# Side-chain edits to a minibinder against a Segatella DUF1810 family protein

The site on this DUF1810 family protein from Segatella posed a mixed chemical problem. Its largely helical surface interspersed aromatic rings with arginines and lysines, so a binder had to cover nonpolar area while accommodating positive charge. All structures and outcomes described here came from computation, and none was measured experimentally.

Target sequence: MTKVVFGREIVPFDTEEEWEKFWERESGRPSRHIRAQDSWNTYNTALQEIKNGKKETHWMWFIFPQMASLGKSFKSKYYGFNRIIDANAYLCHPITGNRLIECTEAFLNQPNSAYEVFGNDVIKFRSCMLLFDARCDNKDNPFRKVLIREHWLF

Starting binder, 92 residues: QSKEEKLLFALLELINSETGDYDEDDISAFEDQLFEAWDEFEEQLEKNEDDEDEKDAEEEFLESLEDAVKESGFFDEEVIEGLYELMKKVLQ

The binder's first two helices faced target residues including R32, R35, W40, F74, K77 and Y78. Each round edited the baseline, the best binder so far, and was compared with it.

## Round 1: E5Q+N16G+I27Q

In helix 1, binder E5 lay against target F74 and formed a salt bridge with K77, while binder N16 hydrogen-bonded to target R35 and Y78. Binder I27, in helix 2, touched target R35. Predicted affinity decreased sharply, and the baseline was kept. The variant could not be placed reliably. Lost charge, lost hydrogen bonds or glycine's poor helix propensity could each have contributed.

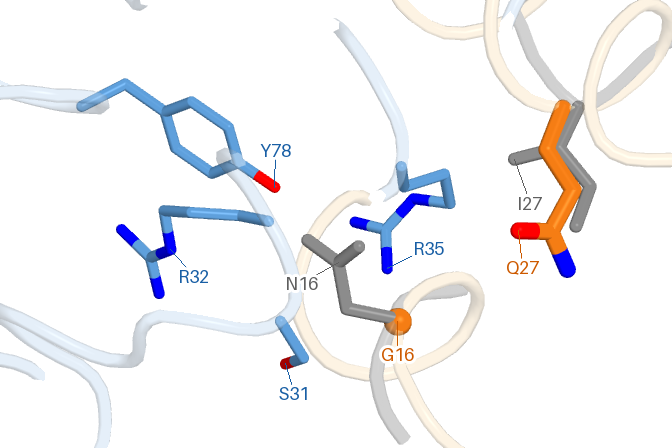
Binder edits N16G and I27Q with target S31, R32, R35 and Y78, showing old side chains in gray, new ones in orange and target residues in blue. In every panel, a dashed line is a polar contact in that particular model; the text goes by what most predictions agree on, which may be fewer bonds.

## Round 2: L8F

Binder L8, in helix 1, rested against target F74. The phenylalanine variant underperformed badly in silico and was dropped. Its binding geometry was uncertain. Aromatic rings often pair well, but a rigid ring may not have fitted the space that leucine occupied.

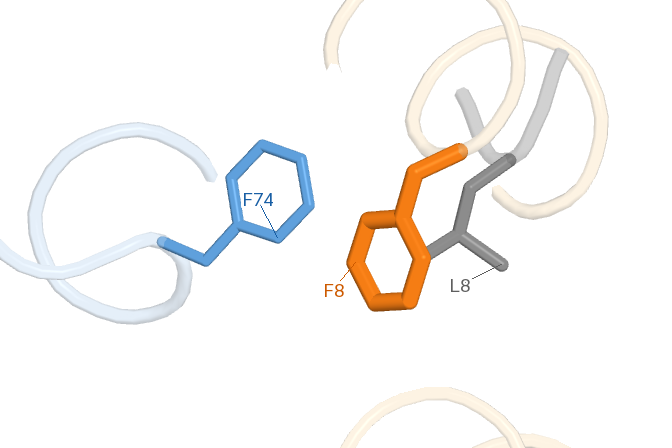
Binder edit L8F with target F74.

## Round 3: E5T

This edit changed only binder E5, the partner of target F74 and K77. Predicted binding was far weaker, so glutamate stayed. No dependable arrangement emerged. Threonine is short, uncharged and ill suited to helices, and probably replaced neither the reach nor the charge of glutamate.

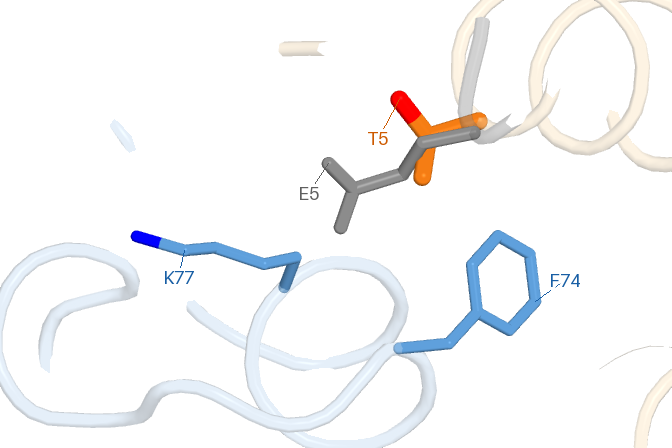
Binder edit E5T with target F74 and K77.

## Round 4: I27W

Binder I27 lay alongside target R35. Tryptophan here was predicted to destabilize the complex and was not retained. The model gave no trustworthy placement. An indole can stack on arginine, but its bulk may have been hard to accommodate.

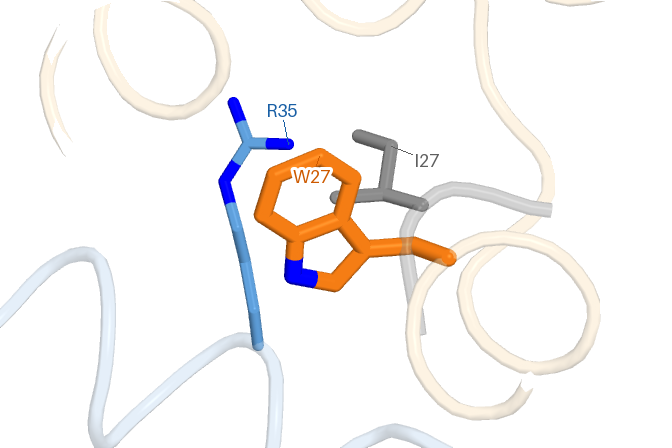
Binder edit I27W with target R35.

## Round 5: K6V+L8Y+F9D

All three edits fell in helix 1. Binder K6 had no consistent partner, L8 touched target F74, and F9 met target F74, K77 and Y78. Predicted affinity was much lower, leaving the baseline unchanged. The interface was unresolved. A charge facing aromatic rings at position 9, or another ring at position 8, could explain the loss, but their effects were not separated.

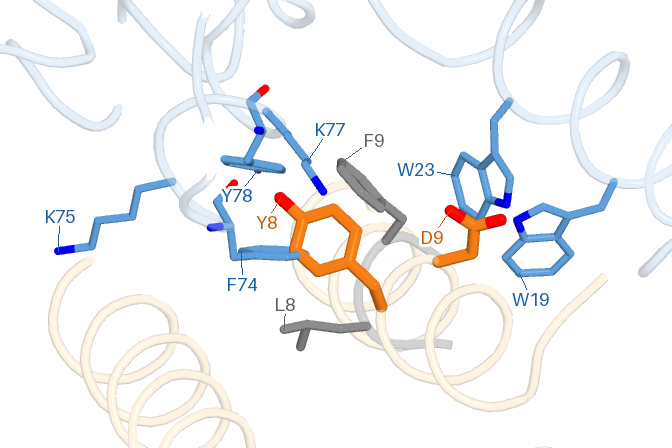
Binder edits F9D and L8Y, with the variant laid onto the earlier design's pose, beside target W19, W23, F74, K75, K77 and Y78.

## Round 6: D32F

Binder D32, in helix 2, made no persistent contact with the target. The variant outperformed the baseline in silico and replaced it. Binder F32 also lacked a consistent partner in this model, so direct contacts did not explain the gain. Removing a charge from an acidic helix may have steadied it.

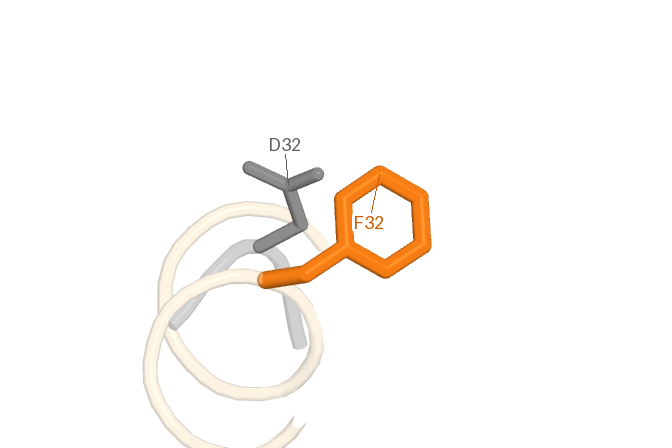
Binder edit D32F, with no target residue close enough to be drawn.

## Round 7: E18K+E31M+F35D

Binder E18, in helix 1, had no regular partner in this baseline. In helix 2, binder E31 formed a salt bridge with target R35 and both touched and hydrogen-bonded to Y78. Binder F35 contacted target F74, K75, Y78 and Y79. The combination was predicted to destabilize the complex severely and was discarded. Its orientation remained uncertain. Removing a polar anchor and a broadly engaged ring together was probably costly, although no single edit could be blamed.

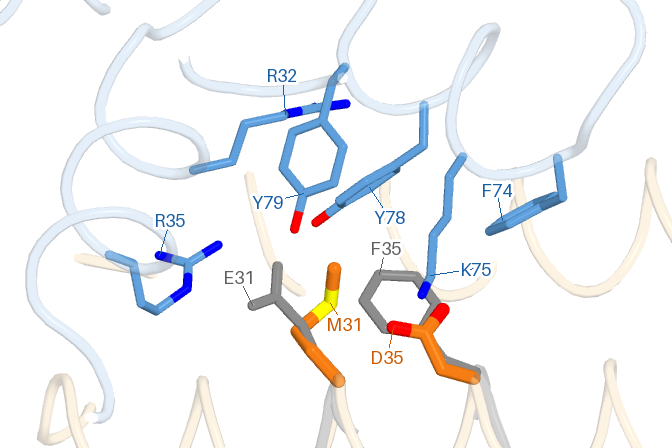
Binder edits F35D and E31M, with the variant laid onto the earlier design's pose, beside target R32, R35, F74, K75, Y78 and Y79.

## Round 8: S28A

Binder S28, in helix 2, hydrogen-bonded to target loop residue S39. Predicted affinity increased, and S28A joined D32F in the baseline. Binder A28 nestled against target R35 and W40, while binder E24 stopped packing against that arginine. A small, helix-favoring, nonpolar side chain apparently offered more than the hydrogen bond had.

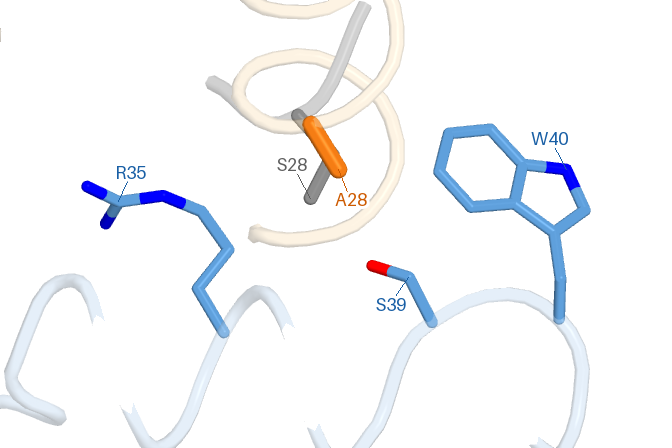
Binder edit S28A with target R35, S39 and W40.

## Round 9: E5D

This edit shortened binder E5, which bridged to target K77 and lay against F74, by one methylene. Predicted binding was much weaker, and the edit was rejected. Binder D5 kept the salt bridge but lost target F74. Binder F32 also lost a contact with target W40 that had appeared in the baseline. Charge alone therefore seemed insufficient: glutamate's length and helix preference probably mattered, consistent with E5T.

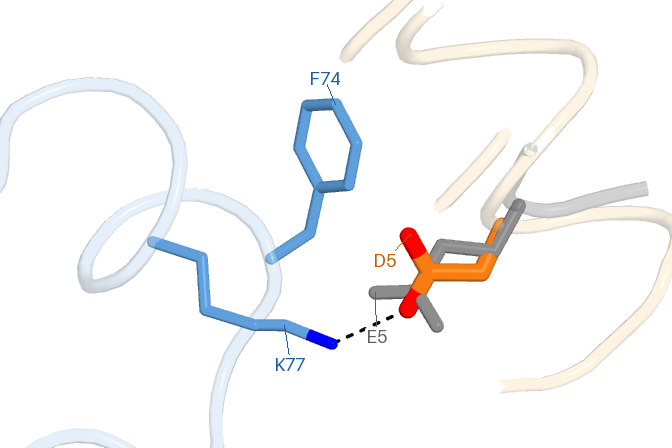
Binder edit E5D with target F74 and K77.

## Round 10: F9M+T19A+A29Q

Binder F9 contacted target F74, K77 and Y78. Binder T19, in helix 1, grazed target R29, and binder A29, in helix 2, brushed target W40. Together the edits were predicted to stabilize the complex, and all were carried forward. Binder M9 kept the same partners, A19 lightly touched target R35, and Q29 had no lasting contact. Binder A28 lost target W40. Methionine's flexibility or alanine's helix preference may have helped, but no edit was tested alone.

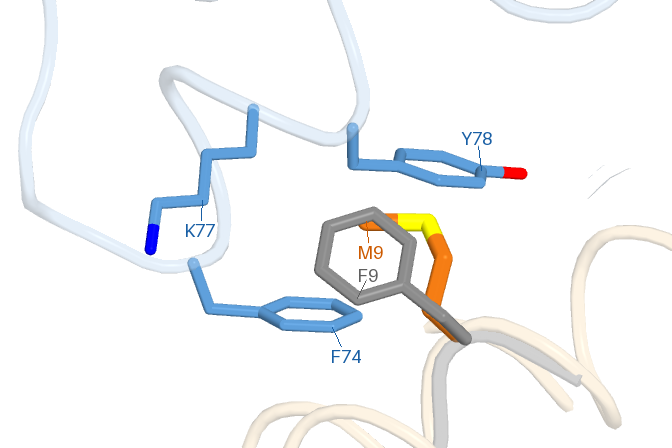
Binder edit F9M, with the old binder laid onto the new pose, beside target F74, K77 and Y78.

## Round 11: N16D+I27V+E59A

Binder N16 hydrogen-bonded to target R35 and Y78, I27 touched target R35, and E59, in helix 3, had no consistent target partner. Predicted affinity was essentially unchanged, and the baseline stood. Binder D16 traded the hydrogen bonds for salt bridges with target R32 and R35, V27 still touched target R35, and A59 remained unengaged. Binder A28 regained target W40, but binder E31 stopped packing against target Y78. Binder E24 lost its salt bridge to target R35 and approached the like-charged target D38. Gains and losses apparently cancelled.

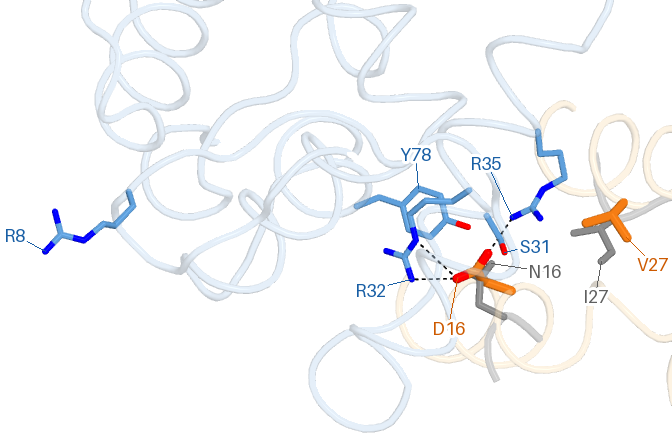
Binder edits N16D and I27V with target R8, S31, R32, R35 and Y78.

## Round 12: L12F+A19S+E31D

Binder L12, in helix 1, contacted target F74 and Y78, A19 skimmed target R35, and E31 engaged both target R35 and Y78. The variant fell far below the baseline in silico and was set aside. No reliable complex was obtained. Crowding at position 12 or insufficient reach at position 31 were plausible causes, neither isolated here.

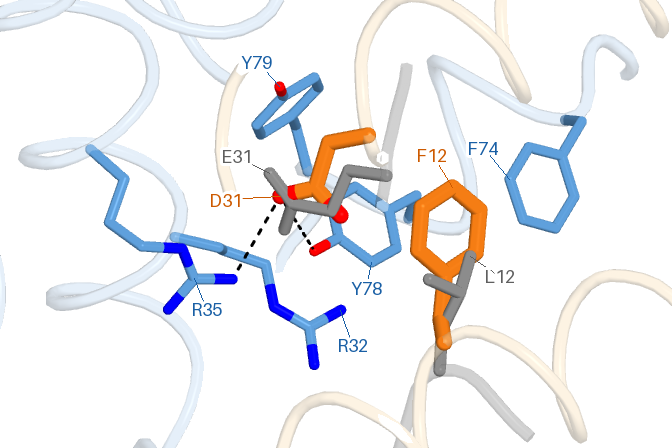
Binder edits E31D and L12F with target R32, R35, F74, Y78 and Y79.

## Round 13: N16D

Binder N16, hydrogen-bonded to target R35 and Y78, was now replaced alone. Predicted affinity was lower, so asparagine remained. Binder D16 again formed salt bridges with target R32 and R35, and the binder moved on the target. Binder A28 gained target W40, while binder E31 no longer lay against target Y78. The new ion pairs apparently did not repay the disruption around that tyrosine. In round 11, I27V, E59A or both may have offset this cost.

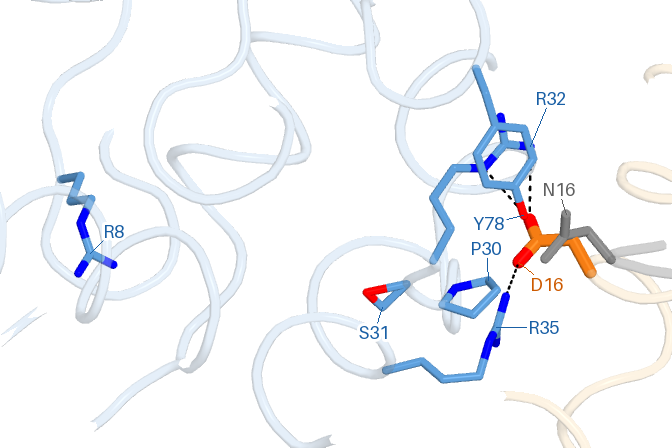
Binder edit N16D with target R8, P30, S31, R32, R35 and Y78.

## Round 14: E31L

Binder E31 lay against target R35 and Y78, forming a salt bridge with the former and a hydrogen bond with the latter. With leucine, predicted affinity decreased steeply, and the edit was not kept. The binder's position was poorly defined. Leucine could supply neither polar interaction. Together with the variants containing E31M and E31D, this suggested a need for both charge and reach.

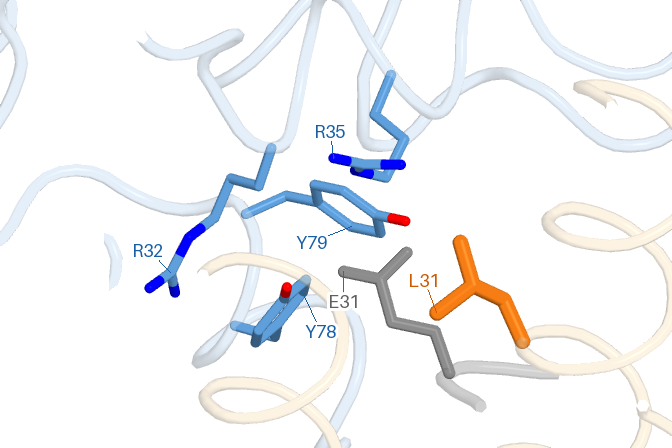
Binder edit E31L with target R32, R35, Y78 and Y79.

## Round 15: E13W

Binder E13, in helix 1, formed a salt bridge with target R32. The tryptophan variant underperformed in silico and was not adopted. Binder W13 touched target W23, E26, S27, R32 and Y78, and the binder settled differently. Binder K6 paired with target E16, binder M9 reached target W23, and binder L14 met target F6. The broader contact evidently did not compensate for the lost salt bridge and altered placement.

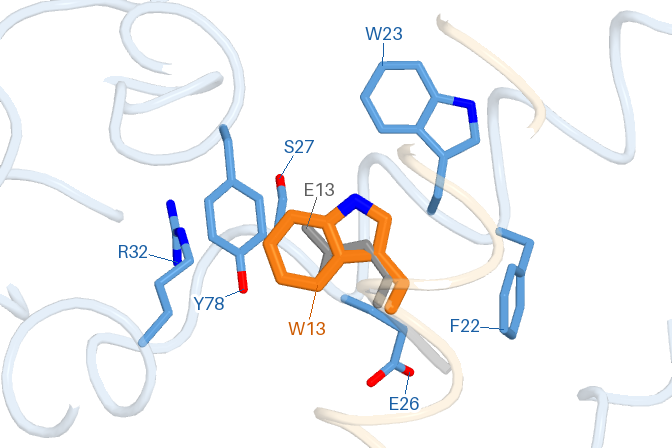
Binder edit E13W, with the old binder laid onto the new pose, beside target F22, W23, E26, S27, R32 and Y78.

## Round 16: L7M

Binder L7, in helix 1, had no persistent target partner. Predicted binding was about the same with methionine, and the baseline was retained. Binder M7 was likewise unengaged, as might be expected for a conservative exchange outside the interface.

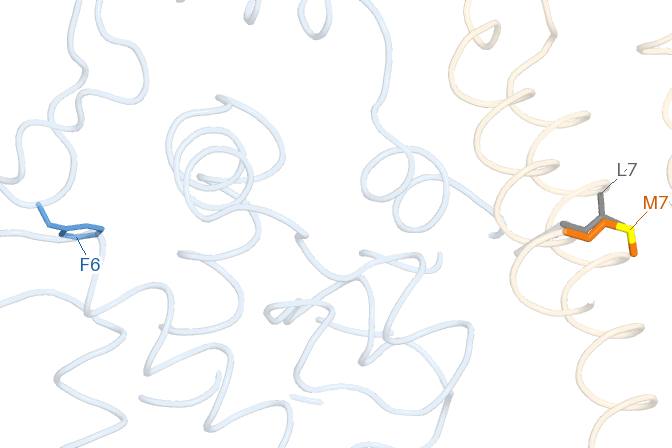
Binder edit L7M with target F6.

## Final design

The best design came from round 10 and carried F9M+T19A+S28A+A29Q+D32F. Its predicted binding was far stronger than that of the starting binder, and its interface was modelled with confidence.

Final sequence: QSKEEKLLMALLELINSEAGDYDEDDIAQFEFQLFEAWDEFEEQLEKNEDDEDEKDAEEEFLESLEDAVKESGFFDEEVIEGLYELMKKVLQ

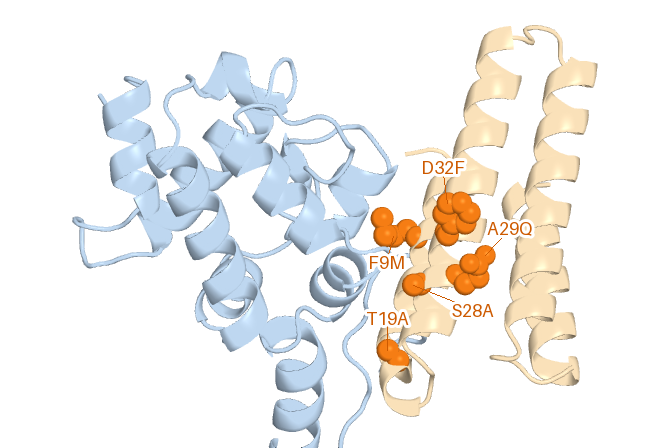
The whole final complex, with the target in pale blue, the binder in pale orange and side chains that differ from the start as orange spheres.

## What the predictions favored

The predictions favored a nonpolar cover over target F74 and Y78, supplied by binder L8, M9, L12, F35 and W38. Leucine was preferred to phenylalanine at position 8, and methionine suited position 9, although its individual benefit was unproven. Binder W38 was never varied.

Around this cover, the models favored glutamates at binder positions 5, 13 and 31, paired with target K77, R32 and R35 respectively. Binder E24 also bridged to target R35, and neutral binder N16 hydrogen-bonded to target R35 and Y78. Modest nonpolar side chains at binder positions 27 and 28 suited the flank of that arginine. Phenylalanine was favored over aspartate at position 32, where it ultimately lay against target W40.

The predictions argued against shortening or neutralizing binder E5 or E31, introducing N16D alone, and placing large rings at positions 8, 13 or 27. Aspartate at position 9 or 35 and phenylalanine at position 12 were also suspect, though tested only in combinations. Overall, the models favored side chains that preserved the fit around target R35, F74 and Y78 over those that merely added bulk or charge.